# Designing a nanobody against a Fis-like protein

The target was a putative Fis-like DNA-binding protein from bacteria: MTAESRMLTRDRDIDMPLPSTPDDSGRLCEHVRLAVDQYLRALDGYVANGLYEMVIQEVERPMLEAVLIYCGHNQSKAAQVLGMSRSTLRKKMSQHGLA

The starting binder was a 120-residue nanobody: EVQLVESGGGLVQAGGSLRLSCAASGFSVRDYTMYWYRQAPGKEREWVAAIASTGVTGYADSVKGRFTISRDNSKNTVYLQMNSLKPEDTAVYYCNVYIKPFGSPGRNYWGQGTQVTVSS

Predicted starting complex, target first:
């Protein structure tokens, strides 16, 4: 076990369990945090605009894609797994260039 | 520049097999979900198969058990092995990838397609 947050948070030898497990908690949020930090640094003091939607769209597409692949592109099954209506799923697929 | 080039199509008898290839350039197939679509005359383009960056695969019900998608990262190439071909599989087959840089609009890239014709 490695040292705590000031230098390094704990030793995480299991980098990519499938699916994510409780011992891997926070890994999605860490990827999001790192991406946002990088974006904010690149602004060089300029005002950010639309960051919330940008991040949501970035996360949303791979989630939809993974579920669609799992369901063999059966939109009824995919909508059920995602917990949304079929019409909502079709709208989001169009928004994200998912055919 | 992103490019996708399909090959391996042709005329084959029903019950036969073909292997399609999609040679990619301008990006690494390792890092993206790669897709096969097909379009028969007078029909809309339909999803056939996908292979995610994780290696997870998915197939349309109409081809499940007969088609296998795979990739060779060292050759930057994706394959579609098509077995037990039926006349209904006759179509132009397209390779596809969606690429979206953070903070920029995404874009779908398509190859020119390769014709597969299955005769009875």

Residues were numbered sequentially along each chain, without an antibody numbering scheme. All structures here were computed, so every effect on binding is a prediction rather than a measurement.

The site was a helical surface with adjoining loops. In the binder's CDR1, Thr33 and Tyr35 hydrogen-bonded to target Glu65, while Ala50 of CDR2 rested on target Ile69. In CDR3, Tyr98 lay against target Arg61, Lys100 formed a salt bridge with target Glu58, and Phe102 covered target Tyr39, Met54 and Glu58. Binder Asn108 hydrogen-bonded to the backbone of target Gly97. From the framework, Tyr37 met target Ala99, and Trp47 met target Gly72 and His73.

Each mutant was made from the best design so far and compared with it. All mutations were in the binder.

## CDR2 and CDR3

With Tyr59 to Lys, the binder was predicted to grip the target about the same. This CDR2 position only grazed target Gly72, whether it held a ring or a charged chain, so there was probably little to gain or lose. The starting design was retained.

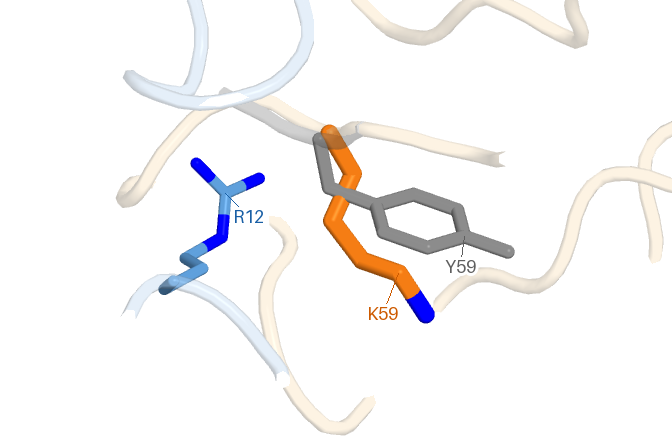
Tyr59 to Lys near target Arg12, with the old binder laid onto the new pose, the old side chain gray, the new one orange and target residues blue. In every panel, a dashed line is a polar contact in that particular model; the text goes by what most predictions agree on, which may be fewer bonds.

Given Ala52 to Ile, Tyr98 to Glu and Asn108 to Tyr, the binder was expected to bind far worse. Ala52 had brushed target Ile69, Tyr98 had lain against target Arg61, and Asn108 had bonded to target Gly97. The mutant could not be placed reliably on the target, leaving its new contacts unknown, and it was discarded.

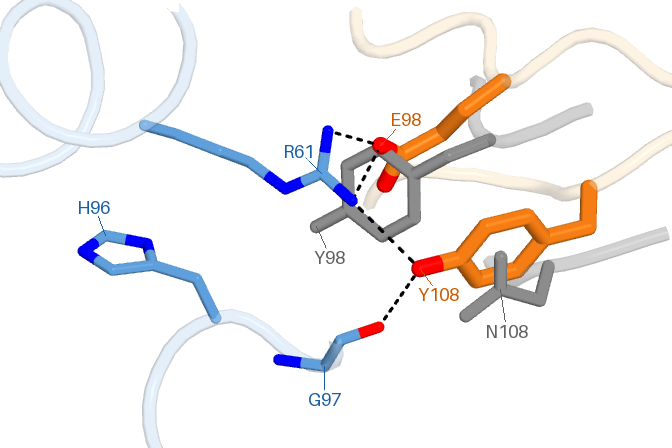
Tyr98 to Glu and Asn108 to Tyr, with target Arg61, His96 and Gly97.

For the mutant with Tyr59 to Phe and Gly103 to Trp, the predicted grip was tighter than before. Phe59 still only grazed target Gly72. In CDR3, however, a glycine that had hardly reached target Met54 became a tryptophan nestled against target Ala35, Tyr39, Met54, Val55 and Glu58, with a backbone hydrogen bond to Glu58. Burying a broad ring on this largely nonpolar patch was a plausible source of the gain, though neither mutation was tested alone. Both were carried forward.

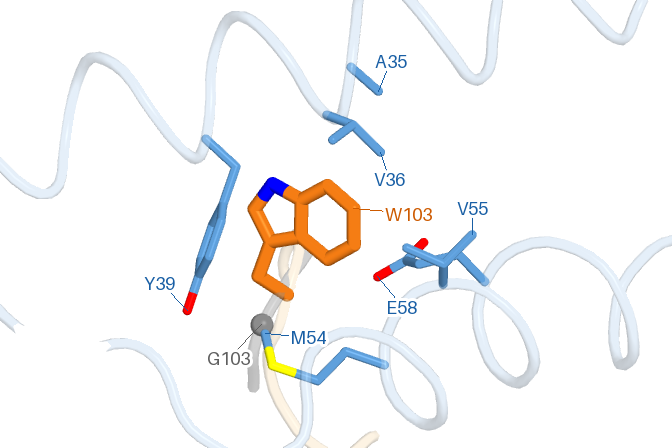
Gly103 to Trp, with target Ala35, Val36, Tyr39, Met54, Val55 and Glu58.

## Around target Arg61 and Glu65

The mutant with Tyr35 to Val, Ala50 to Glu and Tyr98 to Ser was one to drop, as it was predicted to bind far worse. It gave up the hydroxyl that bonded to target Glu65 and the ring that now lay on target Arg61 and His96. It also put a charge where alanine had met the hydrophobic target Ile69. Any of these might have mattered, but no dependable model of the complex emerged.

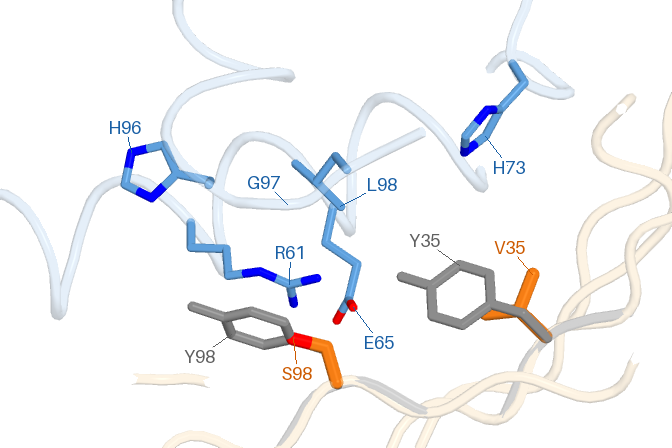
Tyr98 to Ser and Tyr35 to Val, laid onto the earlier pose beside target Arg61, Glu65, His96 and Gly97.

Thr33 to Arg and Ser104 to His, applied together, yielded a much looser binder in the prediction and were not kept. Thr33 had both touched and hydrogen-bonded to target Glu65, whereas Ser104 had only skimmed target Glu58. Arginine can pair with glutamate, but it may have been too long for a space suited to threonine. The mutant's placement was too uncertain to check this.

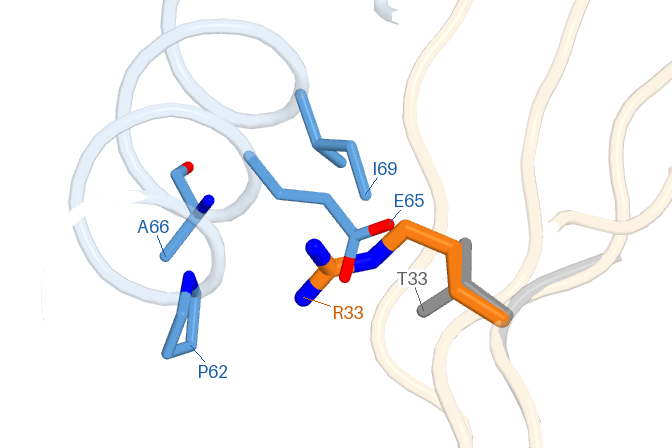
Thr33 to Arg, laid onto the earlier pose beside target Pro62, Glu65, Ala66 and Ile69.

With Arg107 to Glu, the modelled binder gripped the target about the same. Neither side chain at this CDR3 position made lasting contact with the target, which probably explained why even a charge reversal mattered so little. The best design so far stayed unchanged.

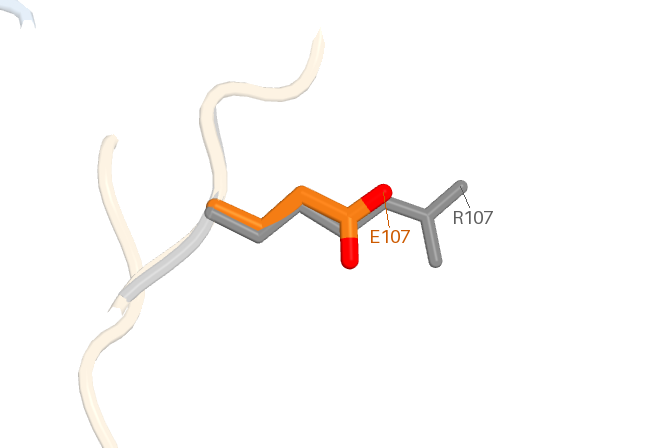
Arg107 to Glu, with no target residue close enough to be drawn.

Given Tyr35 to Asn and Tyr98 to Glu, the binder was expected to bind worse. Asn35 did not maintain the tyrosine's contact with target Glu65. Glu98 formed a salt bridge with target Arg61, but left target His96 and brought its negative charge near target Glu65, so repulsion may have offset the new pairing. Elsewhere, binder Trp47 reached target Ile69, while binder Tyr37, Phe102 and Asn108 lost their respective holds on target Ala99, Glu58 and Gly97. The pair was set aside.

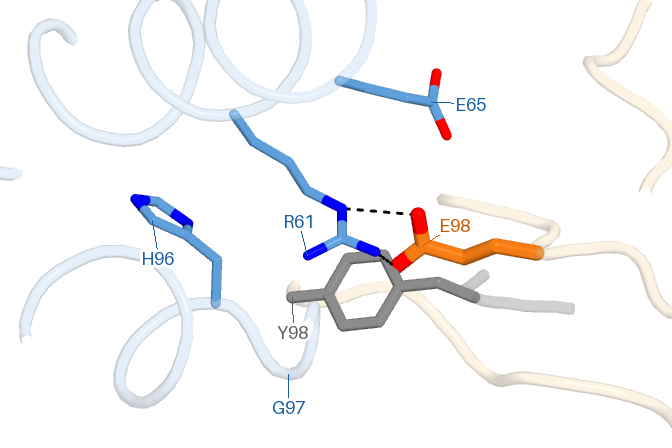
Tyr98 to Glu, with target Arg61, Glu65, His96 and Gly97.

## The CDR3 tip and the CDR2 edge

For the mutant with Phe102 to Asn, Ser104 to Leu and Arg107 to Glu, the computed grip was tighter than before. Phe102 had rested on target Glu58, which Asn102 only brushed. Leu104 stayed as marginal as the serine, Glu107 made no lasting contact, and binder Tyr37 slipped off target Ala99. These contacts did not explain the gain. All three mutations entered the best design so far.

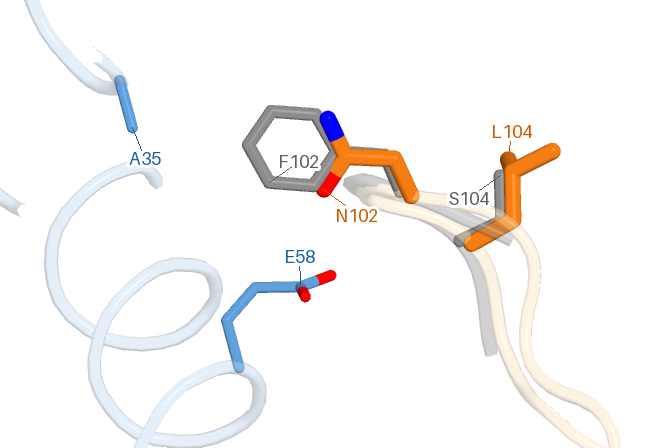
Phe102 to Asn and Ser104 to Leu, with target Ala35 and Glu58.

The mutant with Gly58 to Glu and Tyr98 to Val was predicted to bind far worse and was dropped. Binder Gly58, in CDR2, had lain at the fringe of target Ile69, and Tyr98 had covered target Arg61. A new charge beside a nonpolar residue or the loss of the ring could have been responsible, but the mutant gave no trustworthy arrangement to inspect.

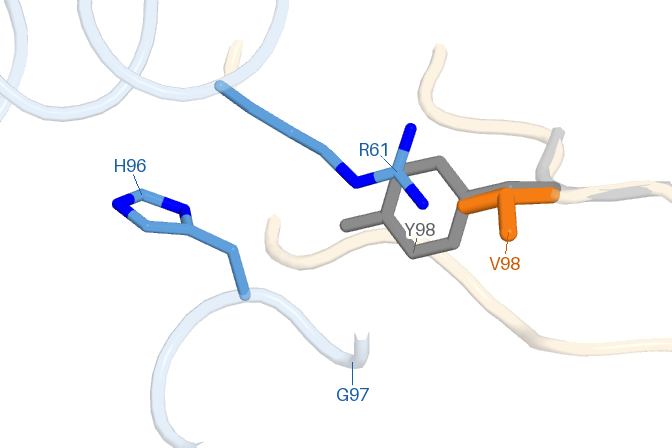
Tyr98 to Val, laid onto the earlier pose beside target Arg61, His96 and Gly97.

Val56 to Trp, Asn102 to Val and Trp103 to Tyr together yielded a much looser predicted binder, which was also discarded. Val56 and Asn102 had only light contact with target Ile69 and Glu58, respectively, whereas Trp103 had spread across the patch around target Tyr39 and Met54. Shrinking that ring was a reasonable suspect, although the mutant's position on the target remained unresolved.

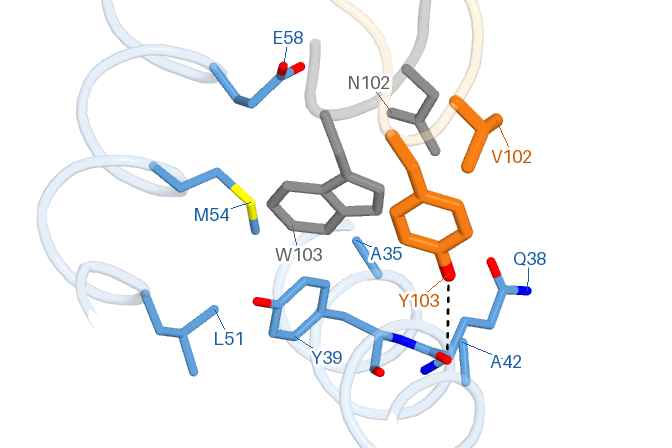
Trp103 to Tyr and Asn102 to Val, with target Ala35, Tyr39, Leu51, Met54 and Glu58.

## CDR1 and the neighbouring loops

With Tyr35 to Phe, Gly58 to Ser and Lys100 to Tyr, the binder was predicted to grip far worse. The mutations removed the hydroxyl bonded to target Glu65, added a side chain near target Ile69 and abolished the charge paired with target Glu58. No reliable complex was obtained, the effects could not be separated, and none was kept.

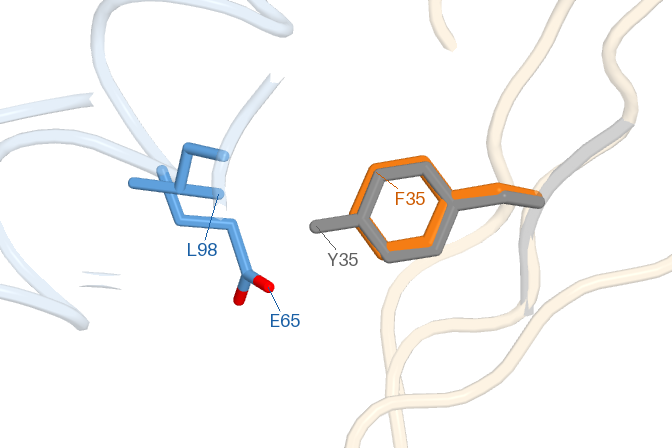
Tyr35 to Phe, laid onto the earlier pose beside target Glu65 and Leu98.

Given Tyr35 to Asn alone, the binder was expected to bind better. The tyrosine had leaned on target Glu65 and hydrogen-bonded to it, whereas the asparagine made no persistent target contact. The contacts therefore offered no explanation, but they showed that a modelled hydrogen bond could be dispensable. In hindsight, the earlier loss with Asn35 and Glu98 may have come from Glu98, though the surrounding sequence had since changed. Asn35 joined the best design so far.

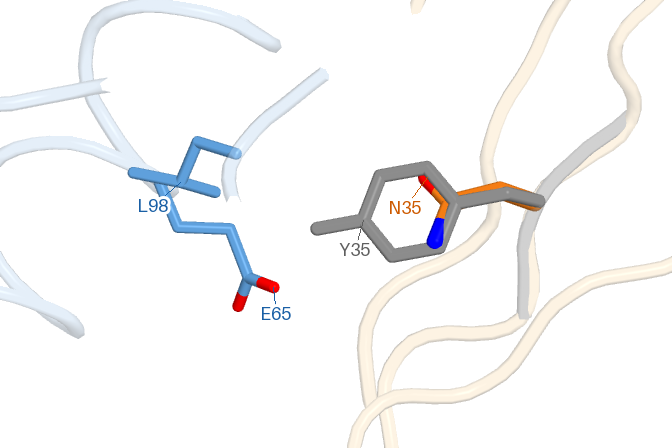
Tyr35 to Asn, with target Glu65 and Leu98.

For the mutant with Thr57 to Lys, Tyr98 to Met and Lys100 to Gly, the predicted grip was looser than before. Position 57 only skimmed target Ile69 in either form. Met98 lay on target Gly97 rather than Arg61, and Gly100 could not preserve the salt bridge to target Glu58. Binder Trp47 gained a hydrogen bond to target His73, but binder Thr33 let go of target Glu65. The losses apparently outweighed the new bond, and the mutant was rejected.

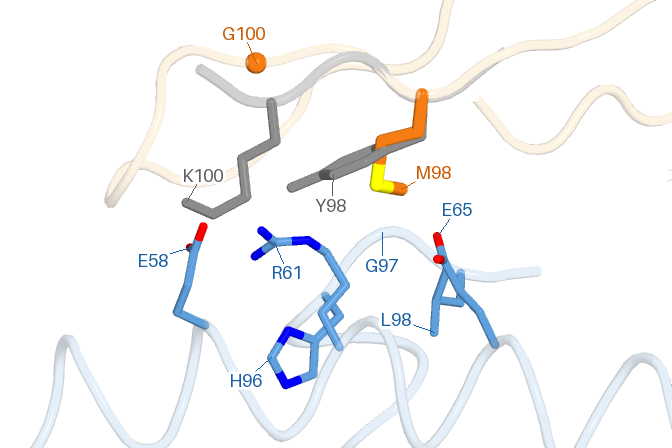
Tyr98 to Met and Lys100 to Gly, with target Glu58, Arg61, Glu65, His96 and Gly97.

The mutant with Ala50 to Pro, Phe59 to Leu and Leu104 to Met was dropped, with far worse predicted binding. Pro50 kept the contact with target Ile69 and added target His73, while positions 59 and 104 remained peripheral. Binder Trp47 shifted from target Gly72 to Leu68. These modest changes did not account for so large a loss. Proline lacks a backbone NH and might have disturbed the binder's own strand.

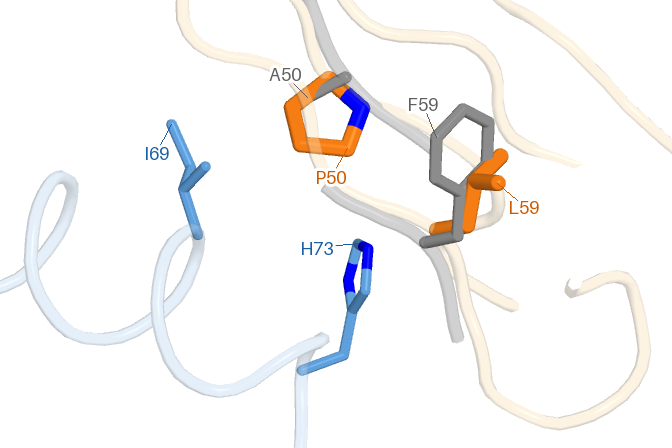
Ala50 to Pro and Phe59 to Leu, with target Ile69 and His73.

## CDR3 against the target helices

Lys100 to Asn, Asn102 to Arg and Trp103 to Tyr, applied together, yielded a much looser binder in the model. Asn100 hardly reached target Glu58, so the salt bridge disappeared. Trp103 had spanned target Ala35, Tyr39, Leu51, Met54, Val55 and Glu58, but Tyr103 retained only Tyr39 and lacked the backbone bond. A new hydrogen bond from Arg102 to target Gln38 apparently could not compensate, and the mutant was set aside.

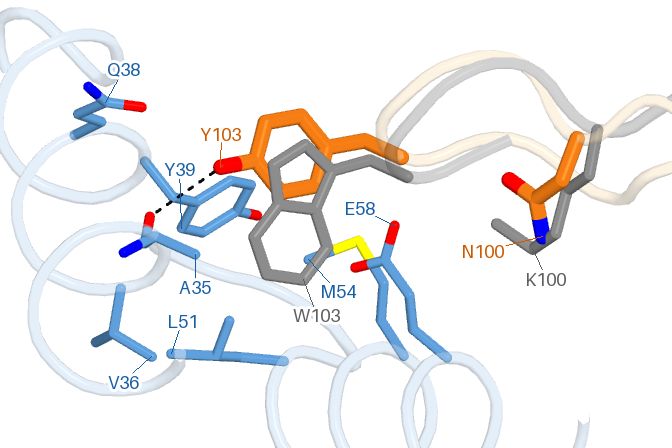
Trp103 to Tyr and Lys100 to Asn, with target Ala35, Tyr39, Leu51, Met54 and Glu58.

With Ala52 to Val and Tyr98 to Glu, the binder was predicted to grip far worse. Val52 sat more fully on target Ile69, and Glu98 again paired with target Arg61 while approaching the like-charged target Glu65. Binder Asp61 gained a salt bridge to target Lys77, and binder Lys100 met target Arg61. However, binder Thr33 and Asn108 lost their bonds to target Glu65 and Gly97. New salt bridges thus did not guarantee a better prediction, and neither mutation was kept.

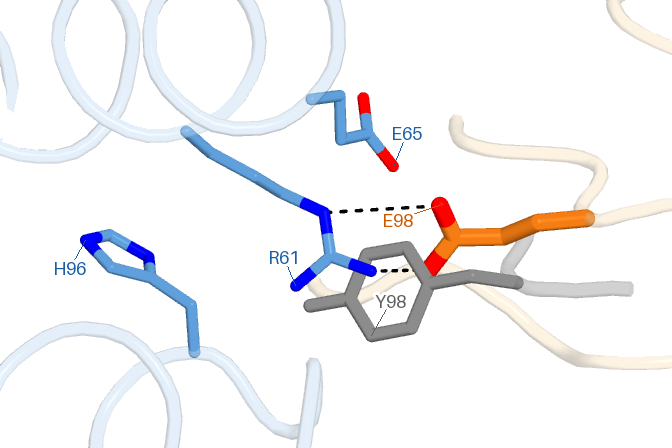
Tyr98 to Glu, with target Arg61, Glu65 and His96.

Given Lys100 to Asn and Trp103 to Val, the binder was expected to bind far worse. Asn100 hydrogen-bonded to target Glu58 but could not supply the lysine's charge. Val103 touched only target Tyr39, leaving the rest of the tryptophan's patch and its backbone bond behind. Both losses probably mattered, though they were not separated. This mutant was discarded too.

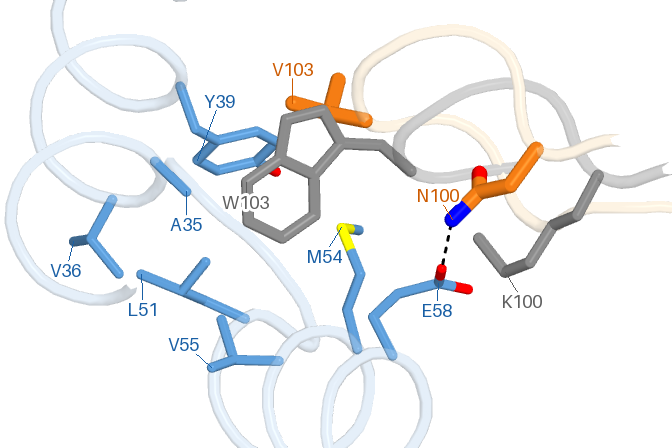
Trp103 to Val and Lys100 to Asn, with target Ala35, Tyr39, Leu51, Met54, Val55 and Glu58.

## What the target wants

The best design overall carried Tyr35 to Asn, Tyr59 to Phe, Phe102 to Asn, Gly103 to Trp, Ser104 to Leu and Arg107 to Glu. It was predicted to bind far better than the start, with a confidently modelled interface.

Its sequence was: EVQLVESGGGLVQAGGSLRLSCAASGFSVRDYTMNWYRQAPGKEREWVAAIASTGVTGFADSVKGRFTISRDNSKNTVYLQMNSLKPEDTAVYYCNVYIKPNWLPGENYWGQGTQVTVSS

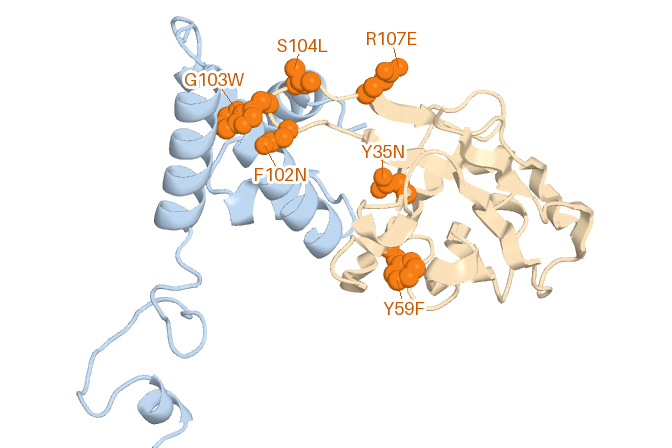
The final complex, with the target pale blue, the binder pale orange and the side chains that differ from the start as orange spheres.

The predictions favored a CDR3 with a broad tryptophan ring at 103 over the patch around target Tyr39 and Met54, a positive lysine at 100 for target Glu58, and a tyrosine at 98 against target Arg61. Around these, the best design kept small, polar Thr33 on target Glu65, compact Ala50 on target Ile69 and the amide of Asn108 on the backbone of target Gly97. Framework aromatics Tyr37 and Trp47 met the target's loops. Asparagine was preferred to tyrosine at binder position 35, while positions 59 and 107 each tolerated a change in charge.

The predictions argued against smaller side chains at binder position 103, losing the charge at 100, and replacing Tyr98, including with an acid that would sit near target Glu65. Arginine at 33 and glutamate or proline at 50 also appeared only in much poorer mutants. Because all these mutations came in combinations, each warning remained an inference.